Designing a minibinder against a LuxR family response regulator

The chemical problem at this site is how to cover a nonpolar patch while accommodating the charged, mostly acidic, side chains around it. The target is a LuxR family two-component transcriptional regulator from Hyphomicrobiales, and the binder has 94 residues. All structures and effects here come from computation, and none from experiment.

Target: MEGAAARPSELPIVTLVDDDARVREAMENLLCSVGIDTVSFASAREVIEATLPDRPGCFVLDVRMPGLSGLDLQDHLLKQGNHTPVIFLTAHGDIAMSVEAMKAGAKDFLTKPVRDQTFLDAVSRAISADLERREAQTNSQKHIALYQGLTARERQVLRFVVEGSLNKQIGFELGISEVTVKLHRSNMMKKMQVTTFNQLFTAWQALPSHIRENVE

Starting binder: MSIEELLEEMRRKDPRRIERQIRELRSALSSGEDSSRRIAYLLYPLRLHLAIFARSVDQSSGSKSKSRAFRFARSAMAALKRLLARFRHHHHHH

This is the structural model for those sequences.
């Protein structure tokens, strides 16, 4: 089970995409000055064709690029299930595209030339958001795995418990004794690694809705 | 400089973000559970925030002020790295 300290390959990385080599070099140097790893690409197509590192981070995209735009790339990443935050960096006069980008879920939108501190602050917030997103995803996956380790009967008991049913009511609904309900409830709580109703309810709410809807 | 003094300095700049980060870090540290990955993920934003803060001070201050603030930030970063290393060492030896 992975729970060890962060390895160097798990450190955040910023992916820069801009067709201007001078912009890429300037941004790489700036990010390096505060210890942030980078990888850069000259086009959206290069990103699509690459094997991207599975590391926390963010994308910094130019909005206007030859071929596929930064907006096209953002859409592609989302369709591939890549939810890494996106910051757009663009030339003055792209206000309409900035509105479209933010409606599409971009983390931030910055106009060139951008002040160093403004850029670094935006990147820092995006990295923090991605770390939080990944932690929440890991916690959800943990709860799913624990839930999948329950027997069918234990899952049924869990459902009634989080709905507020009493042990006697659960026994009636399932056609089993109250003593048997208490046993299933105890085992279920142990397997879910919780000791209180509030902990159980929190774990239940962290499960994807399709799992909660399919309890039979 | 102590880790607490570092966190208080950073709290002044962005109190809501820093307060949440400190609360989460204290909770993770006090739980006693193996959470080395979580501790590293909580510490990285703080380390990054400090590096950005140090850069900000270096660019906006005179030579003497830059030197003092830069040494302050480096000392705080070293303390944070030692804290992180102690958690990795503890979890390795359980």
């Amino acid at each position: 089970m992975e729970g060890a300290a962060a390895r160097p390959s798990e450190l955040p990385i910023v992916t820069l995409v801009d067709d201007d080599a001078r912009v890429r070099e300037a941004m790489e140097n700036l990010l390096c000055s505060v210890g942030i790893d980078t990888v850069s690409f000259a086009s959206a197509r290069e990103v699509i064709e690459a094997t991207l590192p599975d590391r926390p981070g963010c994308f910094v995209l130019d909005v206007r690029m030859p071929g596929l735009s930064g907006l096209d790339l953002q859409d592609h990443l989302l369709k591939q299930g890549n939810h890494t935050p996106v910051i757009f960096l663009t030339a003055h006069g792209d206000i309409a595209m900035s509105v479209e980008a933010m409606k599409a879920g971009a983390k931030d939108f910055l106009t060139k030339p951008v002040r160093d501190q403004t850029f670094l602050d935006a990147v820092s917030r995006a990295i923090s958001a991605d770390l939080e997103r990944r932690e929440a995803q890991t916690n959800s996956q943990k709860h799913i795995a624990l839930y999948q380790g329950l027997t069918a009967r234990e899952r049924q008991v869990l459902r009634f418990v989080v709905e507020g049913s009493l042990n006697k009511q659960i026994g009636f609904e399932l056609g089993i004794s109250e003593v048997t309900v208490k046993l299933h409830r105890s085992n279920m709580m142990k397997k879910m690694q919780v000791t209180t109703f509030n902990q159980l309810f929190t774990a239940w709410q962290a499960l994807p809705s399709h799992i909660r809807e399919n309890v039979e | 400089m102590s880790i607490e003094e570092l966190l208080e300095e950073m709290r002044r700049k962005d109190p809501r973000r820093i307060e949440r980060q400190i609360r989460e870090l204290r909770s993770a540290l006090s739980s006693g559970e193996d959470s080395s990955r979580r501790i590293a993920y909580l510490l990285y934003p703080l380390r990054l925030h400090l590096a950005i803060f140090a850069r900000s001070v270096d660019q906006s201050s005179g030579s003497k002020s830059k030197s003092r603030a830069f040494r302050f930030a480096r000392s705080a970063m070293a303390a944070l790295k030692r804290l992180l290393a102690r958690f990795r060492h503890h979890h390795h030896h359980h």

The binder's second helix lays Tyr41, Tyr44, Pro45, Leu48 and Ile52 across target residues including Pro12, Ile36, Leu120, Ile127 and Leu131. Each mutant is compared with the working design, meaning the best so far. Mutated positions are always the binder's, and their contact partners the target's.

1. The first mutant has glutamate in place of Arg20, which forms a salt bridge with Glu132, and arginine in place of Ser36, which has no steady partner. The modelled interaction hardly changes, so neither is kept. Arg36 finds no partner either, and the binder shifts, leaving its Glu20 and Glu24 near the like-charged Glu132. The original bridge appears dispensable.

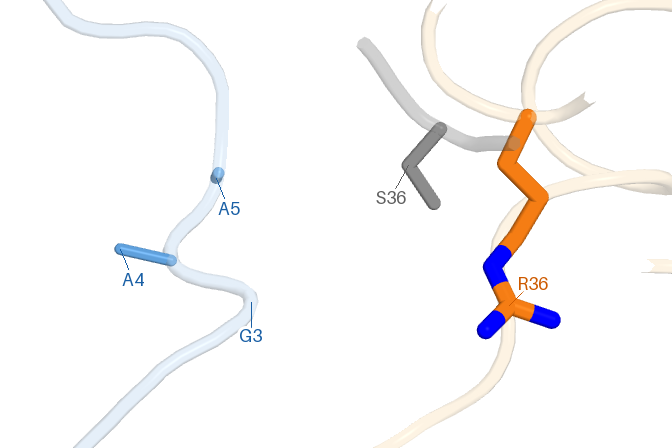
Arginine in place of Ser36 near target Gly3, Ala4 and Ala5, with the old side chain gray, the new one orange and the target blue. Dashes in these pictures mark polar contacts in a single prediction; the description keeps to bonds found in a majority of the models.

2. Next is tryptophan in place of Tyr44, which rests against Pro12 and Ile127. The modelled interaction gets weaker, and tyrosine stays. The binder cannot be placed reliably, so there are no contacts to explain why.

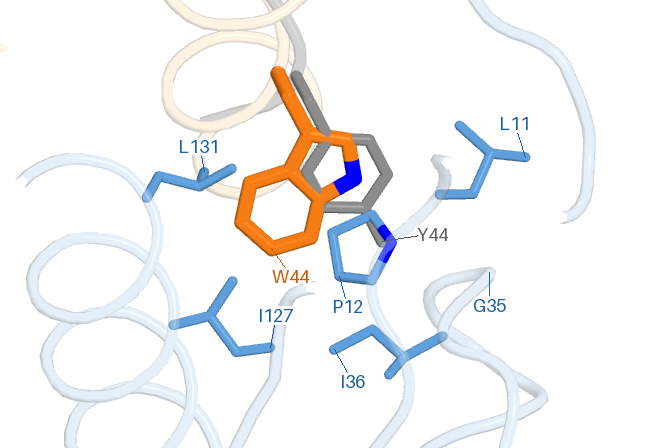
Tryptophan in place of Tyr44, with target Leu11, Pro12, Ile36 and Ile127.

3. This mutant puts lysine in place of Arg38, the salt-bridge partner of Glu135. Predicted strength is about level, and the mutation is dropped. Lysine preserves the charge, but the binder's placement is too uncertain to say whether the bridge survives.

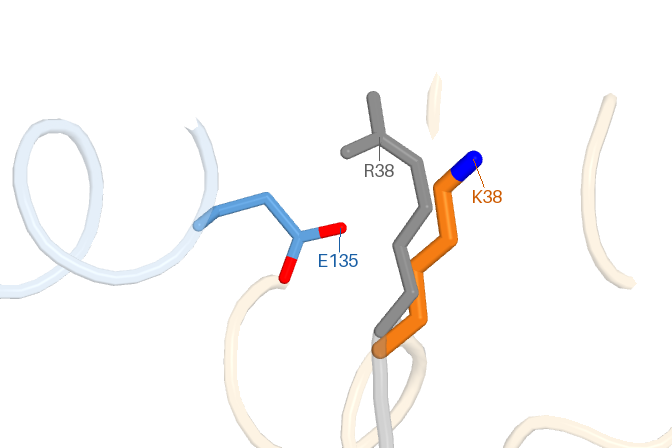
Lysine in place of Arg38, with target Glu135.

4. Here we have leucine in place of Pro45, a mid-helix residue touching Leu131. The modelled interaction becomes much stronger, making this the working design. Leu45 lies against both Ser128 and Leu131. As the binder shifts, its Arg47 gains a hydrogen bond to the Val34 backbone, while its Arg17 loses Ser124 and its Tyr44 loses Ile127. Leucine probably helps by covering more nonpolar surface and restoring the helical backbone hydrogen bond that proline cannot donate.

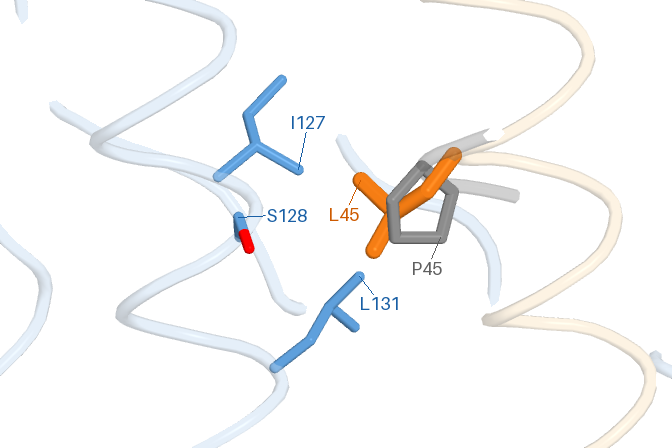
Leucine in place of Pro45, with target Ile127, Ser128 and Leu131.

5. With arginine in place of Tyr44, which now leans on Pro12, the modelled interaction is far weaker. Tyrosine is retained. No dependable binding arrangement emerges, but a flexible, charged side chain is plausibly a poor match for this nonpolar spot.

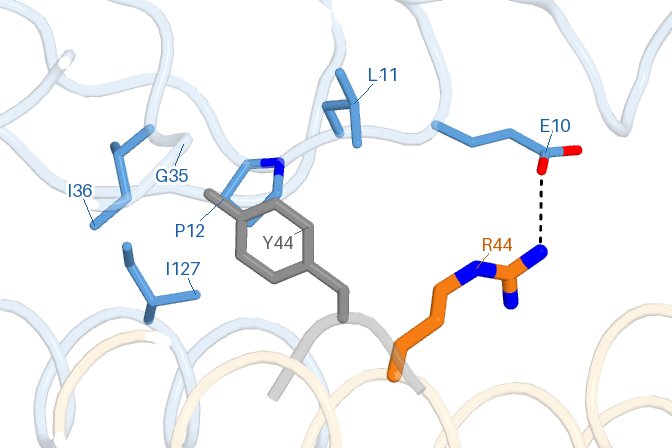
Arginine in place of Tyr44, with target Leu11, Pro12, Ile36 and Ile127.

6. This mutant combines threonine in place of Arg37 (hydrogen-bonded to Thr138), threonine in place of Arg38 (against Glu135) and valine in place of Ile52 (against Val34 and Leu120). The modelled interaction weakens sharply, and the set is discarded. The binder's position is unresolved. All the replacements are shorter and beta-branched, so lost reach and a less stable helix could both contribute.

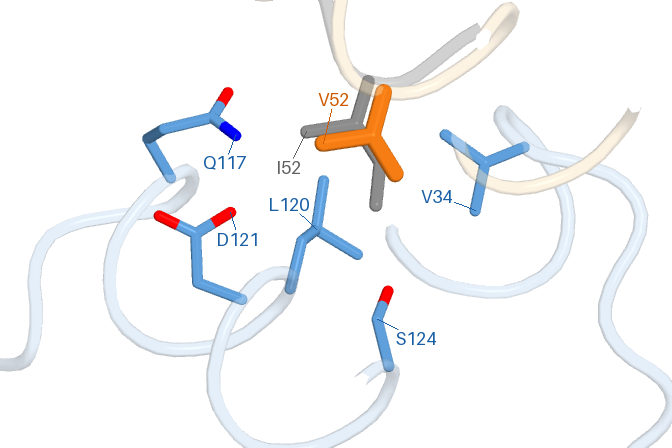
Valine in place of Ile52, with target Val34, Leu120 and Ser124.

7. Putting alanine in place of Ser56, which touches Gln117, leaves the modelled interaction essentially unchanged. Serine stays. Alanine makes the same contact, suggesting that the hydroxyl adds little.

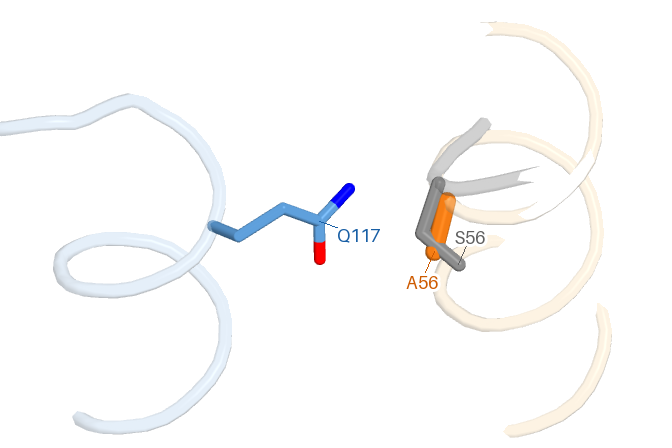
Alanine in place of Ser56, with target Gln117.

8. Now comes lysine in place of Ser56, again beside Gln117. The modelled interaction holds steady, and lysine is not adopted. It too touches Gln117, so this position seems tolerant of both size and charge.

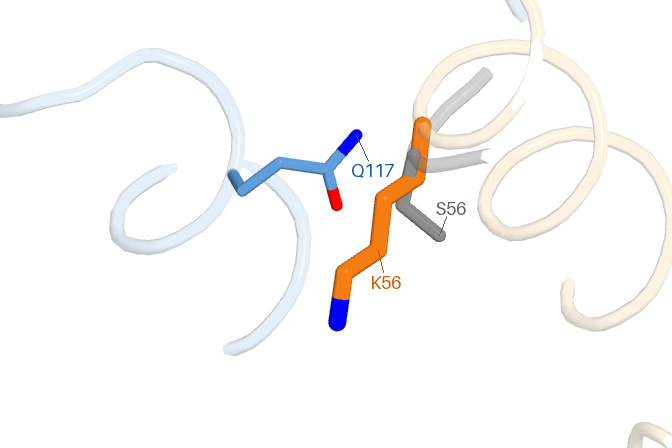
Lysine in place of Ser56, with target Gln117.

9. Three mutations arrive together: glutamine in place of Met10 (no steady contact), tryptophan in place of Arg38 (against Glu135) and tryptophan in place of Tyr44 (against Pro12). The modelled interaction gets stronger, and all enter the working design. Trp38 spreads over Leu131, Glu132 and Glu135, Trp44 meets Leu11, Pro12, Ile36 and Ile127, and Gln10 grazes Asp121. Broader coverage by the rings is a likely reason, though no single mutation can be credited. Trp44 alone was unfavorable in mutant 2, so its value may depend on Leu45 or its new companions.

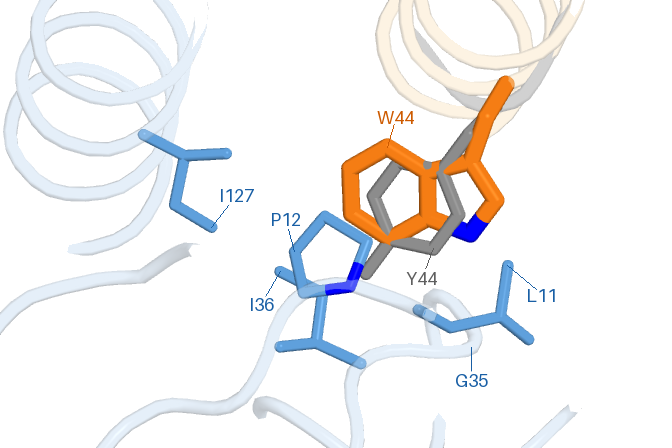
Tryptophan in place of Tyr44, with target Leu11, Pro12, Ile36 and Ile127.

10. This pair is methionine in place of Leu43, which has no steady partner, and serine in place of Trp44, which covers Leu11, Pro12, Ile36 and Ile127. A much weaker modelled interaction results, and neither is kept. The complex is poorly defined. Serine's inability to cover that patch is the likelier cause, though methionine is not tested separately.

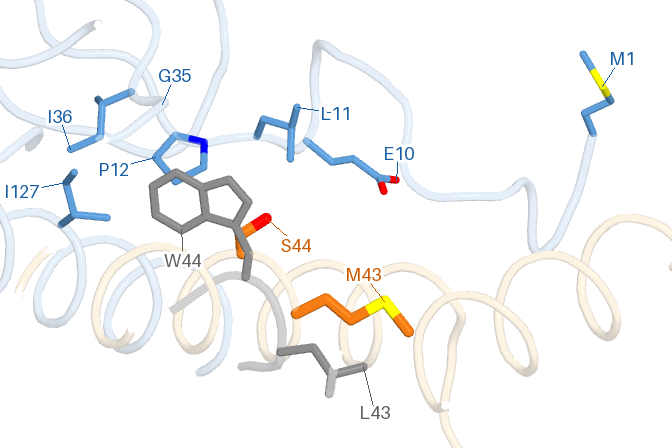
Serine in place of Trp44 and methionine in place of Leu43, with target Leu11, Pro12, Ile36 and Ile127.

11. Next come leucine in place of Glu33 (a loop residue brushing Gln199), histidine in place of Trp44 (on the same nonpolar patch) and glutamine in place of His49 (lightly touching Ser124 and Ser128). The modelled interaction is far weaker, so the working design stands. No reliable placement is found. Histidine's smaller, more polar ring may suit the patch poorly, but the other mutations could share the blame.

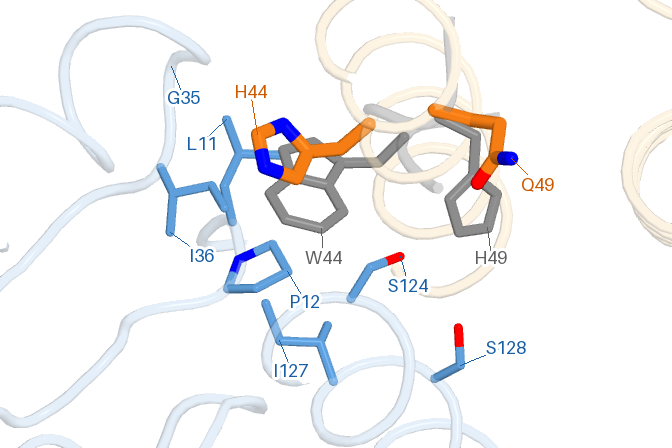
Histidine in place of Trp44 and glutamine in place of His49, with target Pro12, Ile36, Ser124 and Ser128.

12. This mutant carries glutamate in place of Leu6, a first-helix residue without a steady partner, and arginine in place of Glu33, which brushes Gln199. The modelled interaction strengthens, and both are carried forward. Glu6 forms a salt bridge with Arg115, while Arg33 makes no lasting contact. The bridge is the apparent explanation, although reversing the loop's charge near an acidic surface might also help.

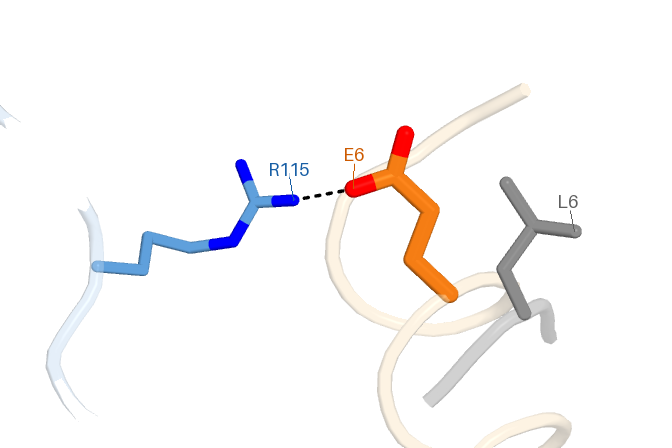
Glutamate in place of Leu6, with target Arg115.

13. Here the mutations are arginine in place of Ala40, which has no steady contact, and lysine in place of His49, which grazes Ser124. The modelled interaction weakens greatly, and both are rejected. Arg40 pairs with target Glu10, and Lys49 still grazes Ser124. However, the binder shifts, breaking the salt bridges from its Glu6 to Arg115 and its Arg37 to Glu135, plus the hydrogen bond from its Arg55 to Ser33. The new bridge apparently cannot repay those losses.

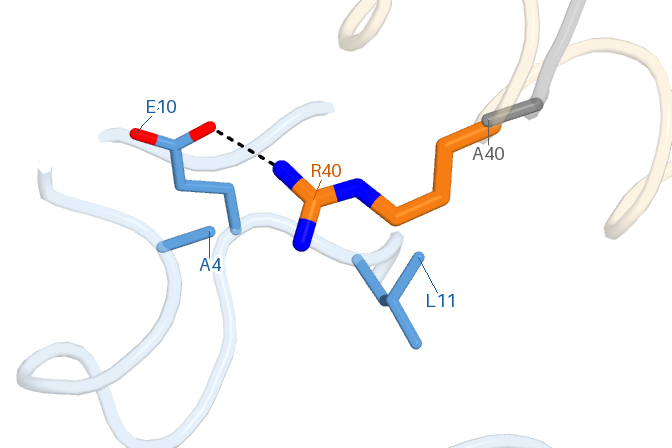
Arginine in place of Ala40, with target Ala4, Glu10 and Leu11.

14. This set is glutamate in place of Gln10 (lightly touching Gln117 and Asp121), asparagine in place of Leu45 (against Ser128 and Leu131) and arginine in place of Leu48 (against Val34, Ile36 and Ser124). The modelled interaction comes out much weaker, and none is kept. The binder has no well-defined position. Burying polar groups where the leucines sat is probably costly, and Asp121 may repel the new glutamate.

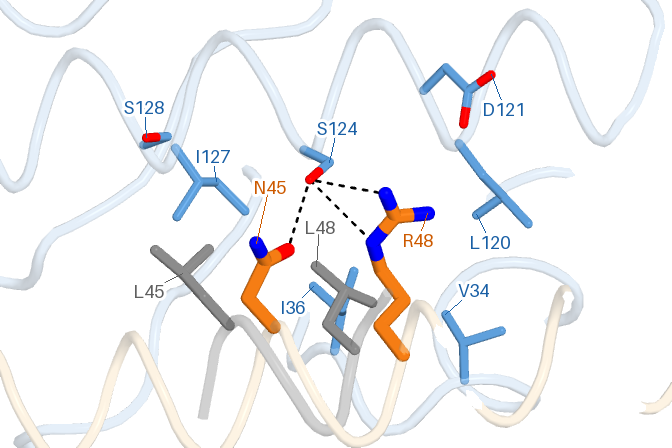
Arginine in place of Leu48 and asparagine in place of Leu45, with target Val34, Ile36, Ser124 and Ser128.

15. Now take phenylalanine in place of Arg47 (hydrogen-bonded to the Val34 backbone), valine in place of Leu48 (against Val34, Ile36 and Ser124) and leucine in place of Gln59 (brushing Asp116 and Gln117). The modelled interaction gets far weaker, leaving the working design as it is. Phe47 only skims Val34 and Gly35, Val48 retains just Ile36, and Leu59 has no steady partner. The binder also shifts, bringing its Arg17 near Arg125 and its Glu24 near Glu132. Lost hydrogen bonding, thinner packing and repulsion may all contribute.

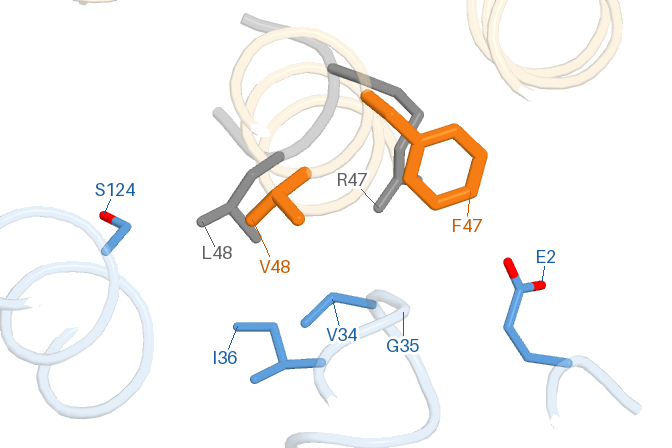
Valine in place of Leu48 and phenylalanine in place of Arg47, with target Val34, Gly35, Ile36 and Ser124.

16. This mutant has glutamine in place of Asp14, alanine in place of Ser56 and glycine in place of His93. Of the old residues, only Ser56 touches the target, lightly at Gln117. The modelled interaction is about the same, and the set is not adopted. Ala56 rests on Gln117 and the others find no steady partner, consistent with peripheral roles.

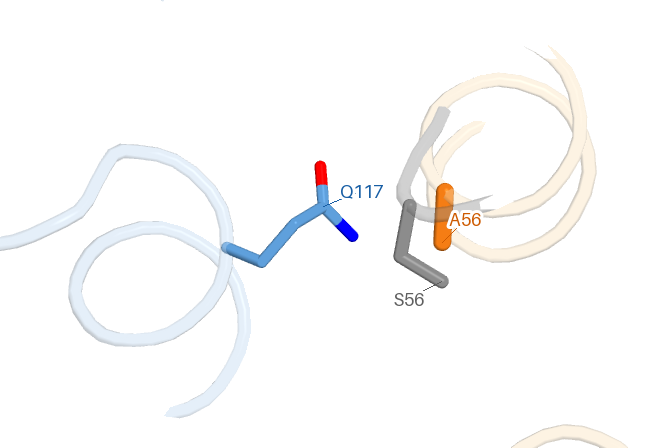
Alanine in place of Ser56, with target Gln117.

The best design overall is mutant 12, which differs from the start at Glu6, Gln10, Arg33, Trp38, Trp44 and Leu45. Its interface is confidently predicted, and its modelled interaction is far stronger than the starting binder's.

Final binder: MSIEEELEEQRRKDPRRIERQIRELRSALSSGRDSSRWIAYLLWLLRLHLAIFARSVDQSSGSKSKSRAFRFARSAMAALKRLLARFRHHHHHH

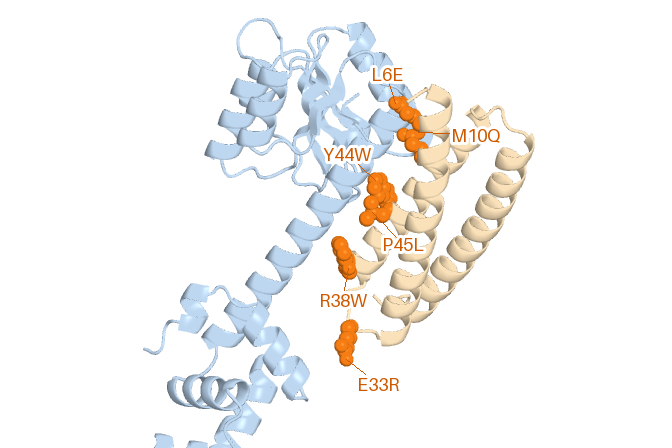
The final complex, with the target pale blue, the binder pale orange and side chains that differ from the start as orange spheres.

The predictions favor a binder whose second helix covers the nonpolar patch with substantial hydrophobic side chains. The clearest case is Leu45 against target Leu131. Binder Leu48 and Ile52 extend that surface over target Val34, Ile36 and Leu120. Binder Trp38, Tyr41 and Trp44 add aromatic coverage from target Leu131 to Pro12, although Trp44 is favored only alongside other mutations.

Around the rim, the favored design pairs complementary charges: binder Glu6 with target Arg115, binder Arg37 with target Glu135, and binder Arg55 with target Asp116. Binder Arg47 donates a hydrogen bond to the target's Val34 backbone, and binder position 56 accepts serine, alanine or lysine. The predictions argue against proline at binder position 45, small or charged side chains at 44 and 48, and added salt bridges that come at the expense of existing ones.